Client: How does a nanobody grip a greasy, methionine-rich patch ringed by charged side chains? That is the problem at this largely helical site on the DUF1311 domain-containing protein from Phyllobacterium salinisoli.

The target is: MMRNATVAGLLFLGVMPALAETNNFDCNNALTQAEMDSCASQAYEAADAELNKVYKQVVAAMQAKDKAGPQANGDSGSALEALRQAQRAWISYRDRQCELAGLEARGGTMEPMLVSSCLARLTRSRTKQLKQILLSSER

The starting nanobody is: EVQLVESGGGQVETGGSLRLSCQASGSTDDIEFMAWFRQRPGKEREFVATIMIGSGGATYGSSVKGRFTISRDNAKSTVYLQMNSLKPEDTAVYYCYASLWDDVSWGQGTQVTVSS

Here is the predicted structure of the unmutated complex.
Amino acid sequence: MMRNATVAGLLFLGVMPALAETNNFDCNNALTQAEMDSCASQAYEAADAELNKVYKQVVAAMQAKDKAGPQANGDSGSALEALRQAQRAWISYRDRQCELAGLEARGGTMEPMLVSSCLARLTRSRTKQLKQILLSSER
Amino acid sequence: EVQLVESGGGQVETGGSLRLSCQASGSTDDIEFMAWFRQRPGKEREFVATIMIGSGGATYGSSVKGRFTISRDNAKSTVYLQMNSLKPEDTAVYYCYASLWDDVSWGQGTQVTVSS
């Protein structure tokens, strides 16, 4: 497999020294603090990407529910608006809780790792909750 | 879920050494990294050392770097803290910590006392 021939236009990033197709940092080989921080950050980024994917599906499901419900004329409360407000509140909670978790290593090089690890954990948990909503709406 | 049991604490003179152990049980395959924290008398709990279970990569708090070594034995689901050149300031309750995919776990702690 080539490394994706289609990335020609972004190949100045292929100056990304070798890291490019070897861009898969193997976190089973993280030995330095920088690598450990990167791995925790990657775990959060992956969790966030999965959350965003599932959230879009739940948004679509709530939009369909609002349109197809017994009162499509808007007399009922909006499921989409409730979802958006719940997500906004959850983001604020996640950020403050994980800031608190990082303070176990206040001021040290471990602090970012604890923050990112917490962000990943809470984001995975939220995705699980959203999947339950999606499952219920598809029935 | 994971349970953590620390052992190896005790009393030692300044300049001495101790080795702490933390044995994990339960869903140990879910552990991403383990760490040691400590709480000195009258102080907040503070970071001591961490180890990535997969790679064995380790990092240390500035006050213990060069004196303490964290290591692992994955077959026994155990992490160790070798503490050398101990000082009275190292007197604390030492806690084991595990970060799992969807949870964290803390041990109950083991007392280390370094006499002058």

Consultant: It has to cover the nonpolar center while finding partners for the rim. With each chain numbered sequentially, without an antibody scheme, the target's patch comprises Met36, Met110, Met113 and Leu114. Around it lie Glu104, Arg106, a loop containing Asn28 to Ala30, and a basic helix bearing Arg121, Arg124 and Lys128. All structures and binding outcomes here are computational estimates, and none has been measured. Each mutant is built on and compared with the reference, the best design so far.

Client: What do T50S and S55R do? In the binder's CDR2, Thr50 rests against target Met110, while Ser55 touches target Asn28 and Asn29 and hydrogen-bonds to the Ala30 backbone.

Consultant: Predicted binding is much weaker, and the starting design remains the reference. The mutant has no reliable placement, so its contacts are unknown. Arginine may be a poor replacement for serine's small hydroxyl beside the loop, though losing threonine's methyl group could also matter.

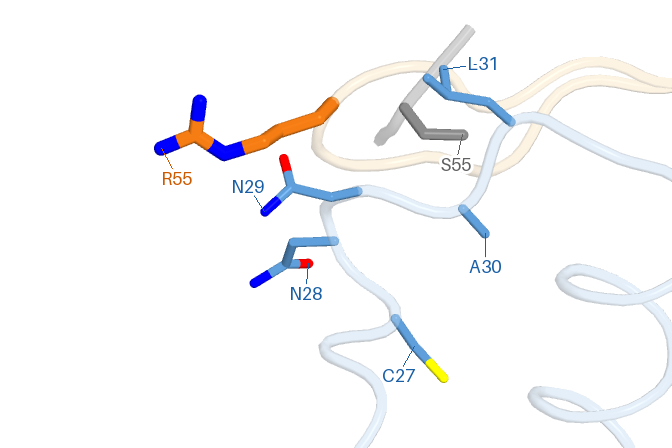
S55R beside target Asn28, Asn29 and Ala30, with the old side chain gray, the new one orange and target residues blue. The close-ups each come from a single predicted structure, whose polar contacts are dashed; the text counts only contacts that most of the models share.

Client: What about S55G, Y97I and D103N? Ser55 holds that loop, and in CDR3, Tyr97 meets target Leu114 and Asp103 grazes target Arg121.

Consultant: Computed binding goes down sharply, and no dependable complex emerges. Glycine lacks serine's hydroxyl and isoleucine lacks tyrosine's ring, but the three effects cannot be separated.

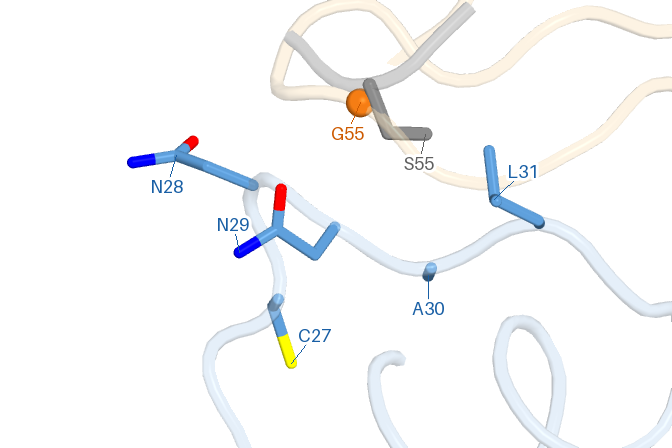
S55G, overlaid on the reference pose, near target Asn28, Asn29 and Ala30.

Client: And S55D alone, replacing the serine that bonds to target Ala30?

Consultant: It is predicted to be severely damaging, leaving the binding orientation uncertain. This isolates position 55, suggesting that the loop suits a small, neutral hydrogen-bond donor, which aspartate is not.

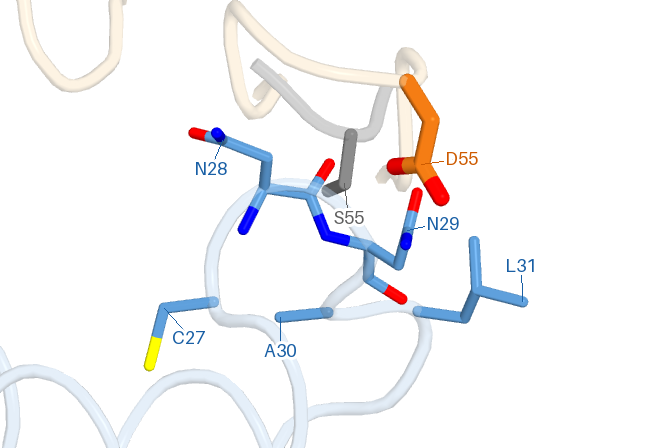
S55D beside the target loop from Cys27 to Leu31.

Client: What is the effect of A58Q and Y97K? Ala58 in CDR2 brushes target Leu31 and Met36, and Tyr97 covers target Leu114.

Consultant: The pair is computed to be highly unfavorable, with no trustworthy placement, so the starting design is still the reference. Lysine may bring a charge against nonpolar Leu114, or glutamine may crowd its neighbors.

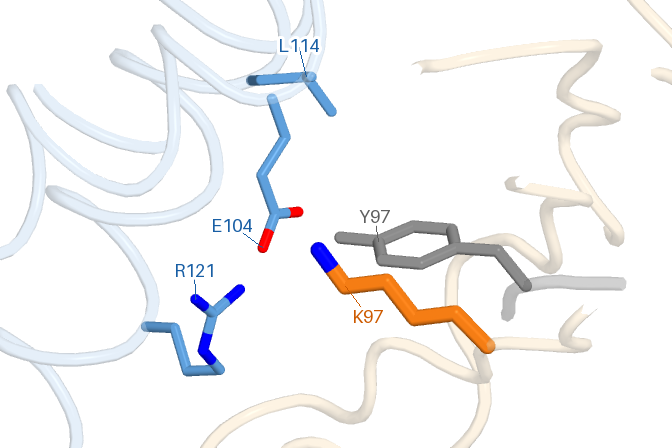
Y97K among target Glu104, Leu114 and Arg121.

Client: How does T59F fare? Thr59 in CDR2 hydrogen-bonds to target Gln33 and lies against both Gln33 and Met36.

Consultant: Predicted binding is much stronger, and this mutant becomes the reference. Phe59 gives up the hydrogen bond but keeps both neighbors and also reaches target Met110 and Met113. Flexible methionines mold well around aromatic rings, so the added burial probably outweighs the lost bond. Since nothing else changes, the large predicted gain belongs to this substitution alone.

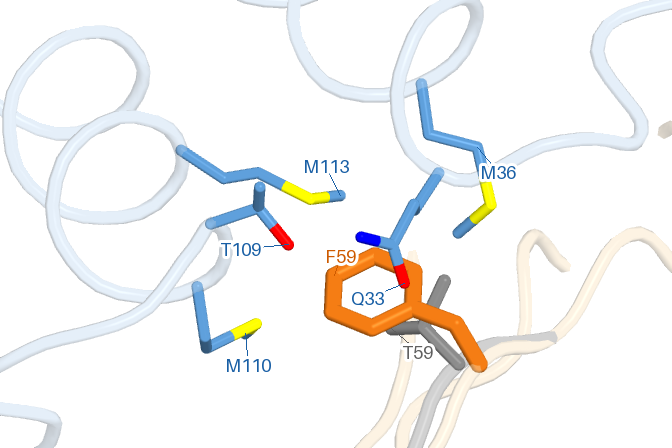
T59F with target Gln33, Met36, Met110 and Met113.

Client: What happens with F59T and W101Y? Phe59 spans those methionines, while Trp101 in CDR3 leans on target Arg124 and bonds to it through the binder backbone.

Consultant: Predicted binding is reduced. Tyr101 keeps both interactions, but Thr59 loses target Met110 and Met113 while regaining its Gln33 bond. Binder Phe33 also slips from target Ser117, and binder Phe37 from target Leu114. The missing ring at 59 is the likelier cause.

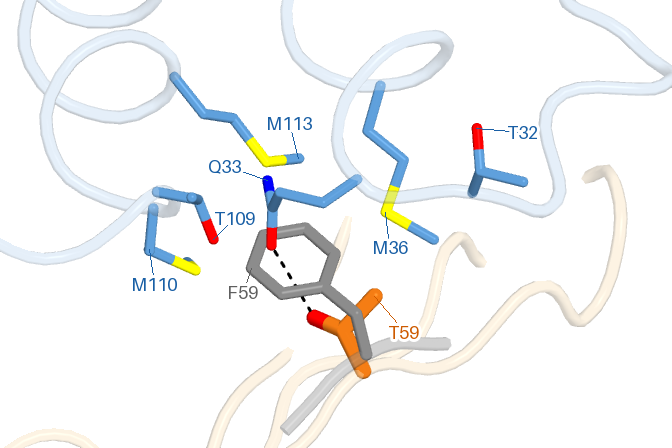
F59T with target Gln33, Met36, Met110 and Met113.

Client: Consider E32W, M52L and F59H. Glu32 in CDR1 forms a salt bridge with target Arg124, Met52 in CDR2 touches target Met36, and Phe59 covers the methionine patch.

Consultant: Computed binding goes down steeply, and the complex cannot be placed with confidence. Histidine may be too polar for the patch, although either accompanying substitution could contribute.

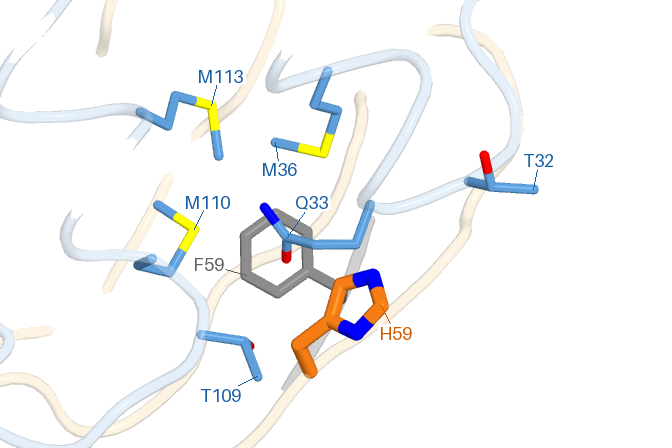
F59H facing target Gln33, Met36, Met110 and Met113.

Client: What of S55P and Y97R? In this reference Ser55 touches target Asn29 and Ala30, keeping its hydrogen bond, and Tyr97 meets target Leu114.

Consultant: Together they are predicted to be very damaging, with no settled orientation. Proline removes the hydroxyl and constrains the backbone, while arginine puts charge near a leucine; either could be responsible.

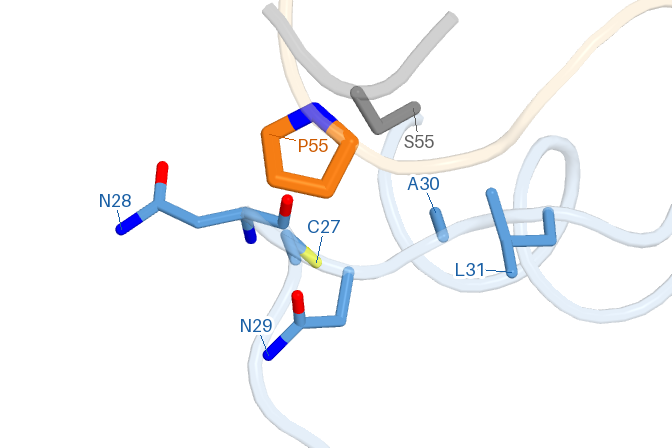
S55P, overlaid on the reference pose, near target Asn29 and Ala30.

Client: And F59V by itself? The phenylalanine contacts target Gln33, Met36, Met110 and Met113.

Consultant: Predicted binding is far weaker. Val59 retains only Gln33 and Met36. Being nonpolar is apparently insufficient here: the side chain also needs the reach to bridge the patch.

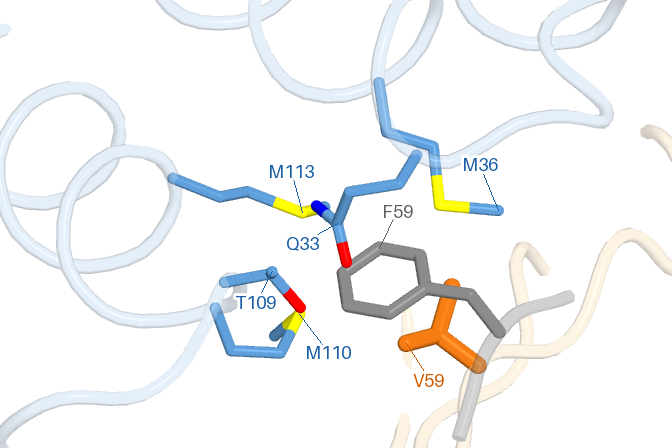
F59V with target Gln33, Met36, Met110 and Met113.

Client: What about S99D and D102Y in CDR3? Ser99 hydrogen-bonds to target Ser117 and Arg121, and Asp102 only skims that arginine.

Consultant: Predicted binding is improved, and both enter the reference. Asp99 keeps the Ser117 bond and forms a salt bridge with Arg121, while Tyr102 lies along target Arg124, Ser125 and Lys128. Binder Glu32 loses its bridge to Arg124. The new charge pair and the ring's packing plausibly compensate, though their shares are unknown.

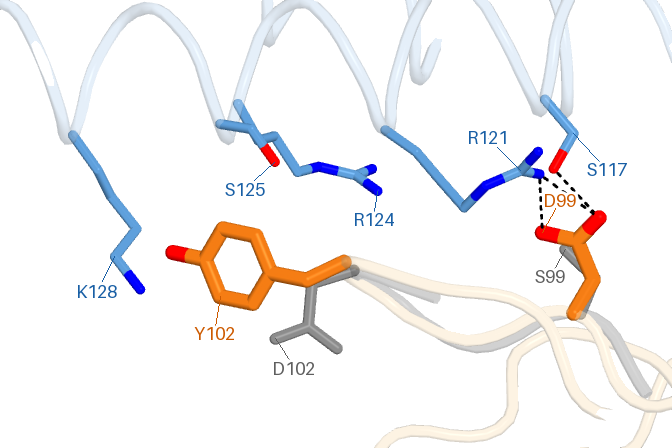
D102Y and S99D along target Ser117, Arg121, Arg124, Ser125 and Lys128.

Client: How do W101E, Y102D and V104T compare? Trp101 sits against target Arg124, Tyr102 along the same helix, and Val104 against target Arg121.

Consultant: The set is computed to be unfavorable. Glu101 preserves the Arg124 contacts, Asp102 trades tyrosine's packing for a salt bridge with target Lys128, and Thr104 hardly reaches Arg121. Covering this part of the helix seems worth more than adding opposite charges.

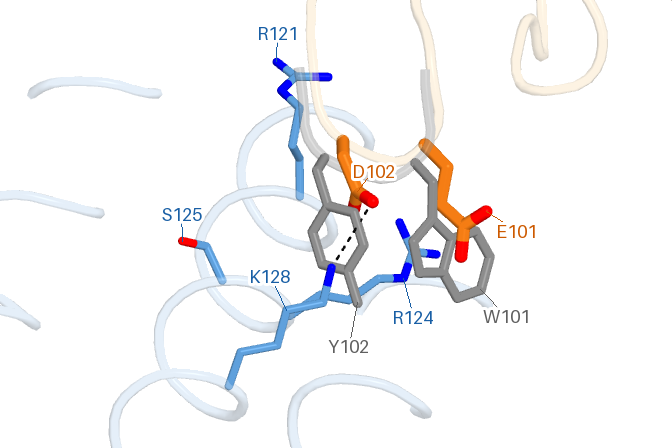
Y102D and W101E near target Arg121, Arg124, Ser125 and Lys128.

Client: Take F33M, G57S and Y97S. Phe33 in CDR1 contacts target Met110, Met113, Leu114 and Ser117; Gly57 grazes target Ala30, Leu31 and Met36; Tyr97 touches target Leu114.

Consultant: Predicted binding is greatly reduced, and no reliable arrangement appears. Removing two rings around Leu114 probably hollows out the core, and serine may fit poorly in place of glycine.

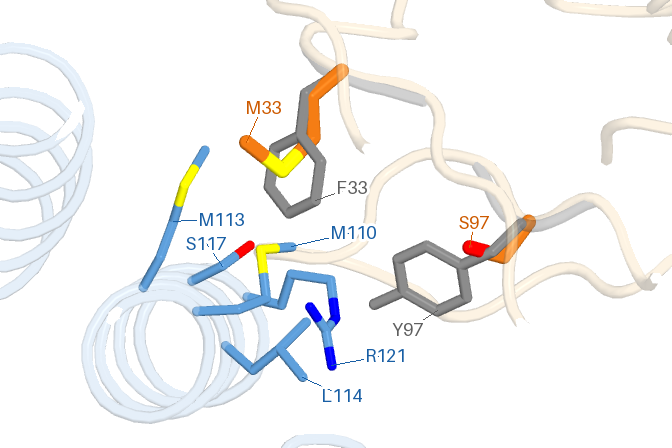
F33M and Y97S, overlaid on the reference pose, near target Met110, Met113, Leu114 and Ser117.

Client: What if F59V comes with W101S? Phe59 bridges the methionines, and Trp101 rests on target Arg124.

Consultant: Computed binding goes down. Val59 again misses target Met110 and Met113, Ser101 keeps only the backbone bond, and binder Phe33 loses target Ser117. Both smaller side chains likely leave surface uncovered.

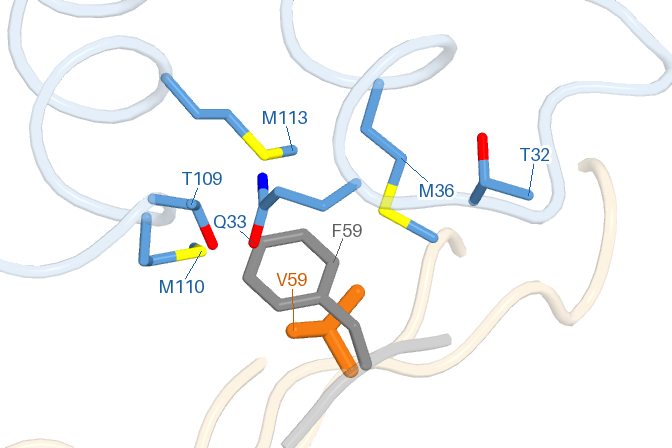
F59V beside target Gln33, Met36, Met110 and Met113.

Client: And M52F, G54K and W101T? Met52 touches target Met36, Gly54 has no steady partner, and Trp101 engages target Arg124.

Consultant: This combination is predicted to be advantageous, and all three join the reference. Phe52 contacts target Ala30, Met36, Cys39 and Met113, Lys54 just brushes target Asn28, and Thr101 retains the packing and backbone bond to Arg124. The ring's wider coverage is the most plausible explanation, but no mutant isolates it.

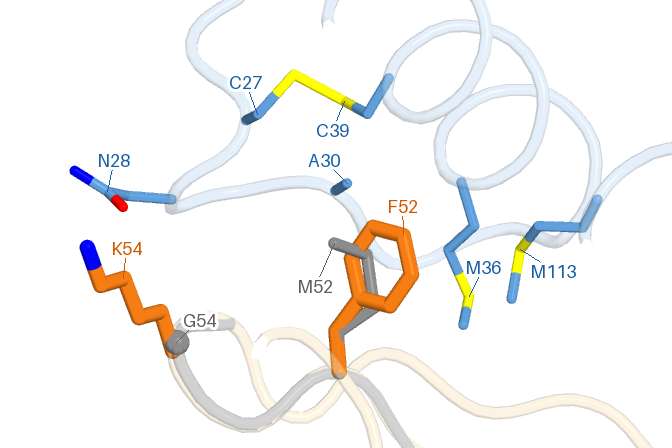
M52F and G54K near target Asn28, Ala30, Met36, Cys39 and Met113.

Client: What follows from Y97P, T101S and D103S? Tyr97 meets target Leu114, Thr101 holds target Arg124, and Asp103 lightly touches target Arg121.

Consultant: Predicted binding is much weaker, without a credible complex to inspect. Proline may distort the strand leading into CDR3, though the serines could contribute too.

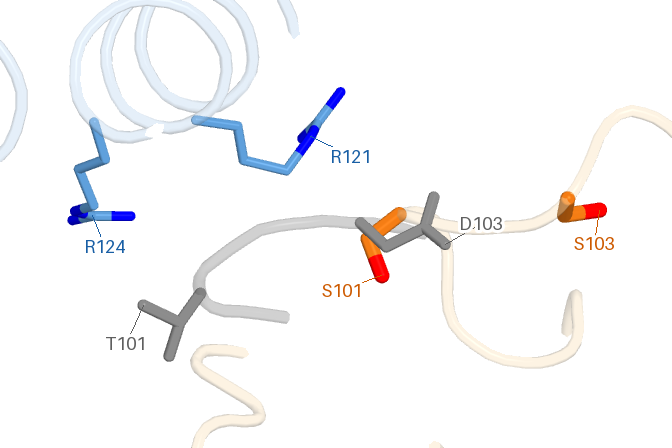
T101S and D103S, overlaid on the reference pose, near target Arg121 and Arg124.

Client: How about F33L, Y97F and D99Y? Phe33 covers the central patch, Tyr97 touches target Leu114, and Asp99 pairs with target Ser117 and Arg121.

Consultant: They are computed to be strongly unfavorable, and the placement is uncertain. Tyrosine cannot replace aspartate's salt bridge, and losing the ring at 33 or the hydroxyl at 97 may add to the cost.

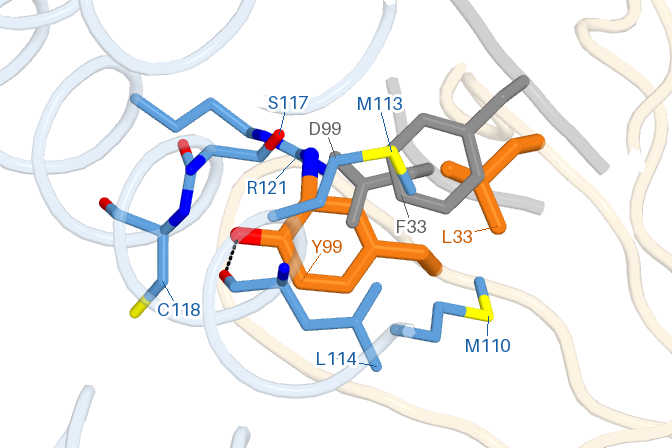
D99Y and F33L near target Met110, Met113, Leu114, Ser117 and Arg121.

Client: What do G57N, T101V and D103I do? Gly57 skims target Ala30, Leu31 and Met36, Thr101 contacts target Arg124, and Asp103 grazes target Arg121.

Consultant: Computed binding goes far down, with no dependable orientation. The old contacts explain little, being mostly light or through the backbone. Perhaps CDR2 needs glycine's small size or flexibility.

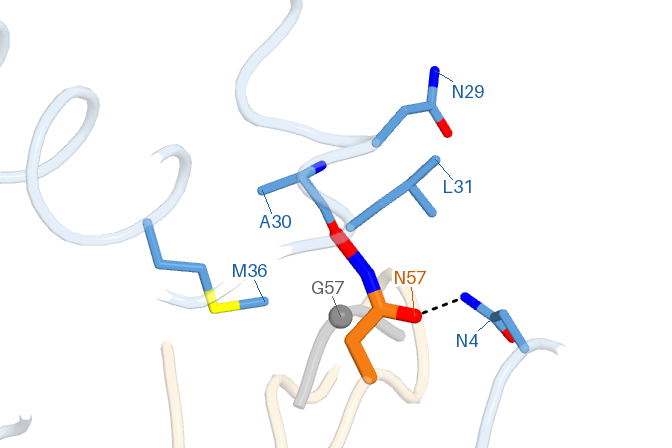
G57N near target Ala30, Leu31 and Met36.

Client: And F33L with Y102F? Phe33 sits on target Met110, Met113, Leu114 and Ser117, and Tyr102 on target Arg124, Ser125 and Lys128.

Consultant: The pair is predicted to be highly damaging and yields no reliable complex, though both substitutions are chemically conservative. Every mutant replacing Phe33 fares badly, which points to its ring, but each carries other substitutions, and the Tyr102 hydroxyl may matter.

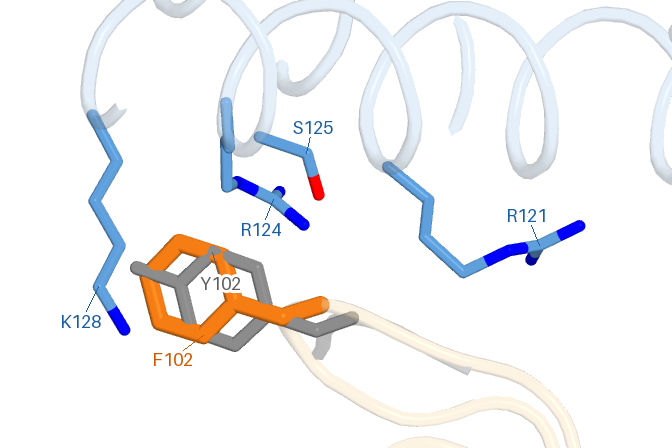
Y102F beside target Arg121, Arg124, Ser125 and Lys128.

Client: Which design comes out best overall?

Consultant: The one carrying M52F, G54K, T59F, S99D, W101T and D102Y. Its predicted binding is much stronger than the starting design's, and its interface is modelled with confidence.

Its sequence is: EVQLVESGGGQVETGGSLRLSCQASGSTDDIEFMAWFRQRPGKEREFVATIFIKSGGAFYGSSVKGRFTISRDNAKSTVYLQMNSLKPEDTAVYYCYADLTYDVSWGQGTQVTVSS

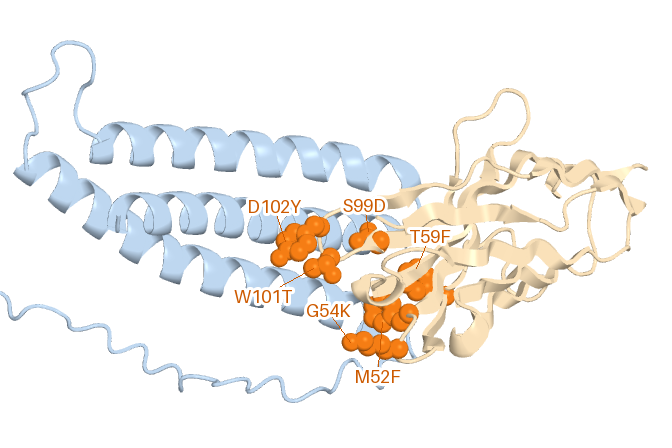
The final complex, with the target pale blue, the binder pale orange and side chains that differ from the start as orange spheres.

Client: So what does this target want from a binder?

Consultant: The predictions favor aromatic rings over the methionine and leucine patch: most clearly binder Phe59, together with Phe33, Phe52 and Tyr97, supported by Phe37, Phe47 and Thr50. At the target loop they favor a small hydrogen-bond donor, binder Ser55. Along the basic helix they favor binder Asp99 paired with target Arg121, and binder Tyr102 for broad packing, while position 101 bonds through its backbone and accepts threonine as well as tryptophan. Framework Glu44 and Arg45 pair with target Arg106 and Glu104, though no mutant tests them.

The predictions argue against shrinking position 59, replacing Ser55, or trading the packing at 102 for charge. Replacing Phe33, Gly57 or Tyr97 also looks risky, with the caution that this evidence comes entirely from combined substitutions.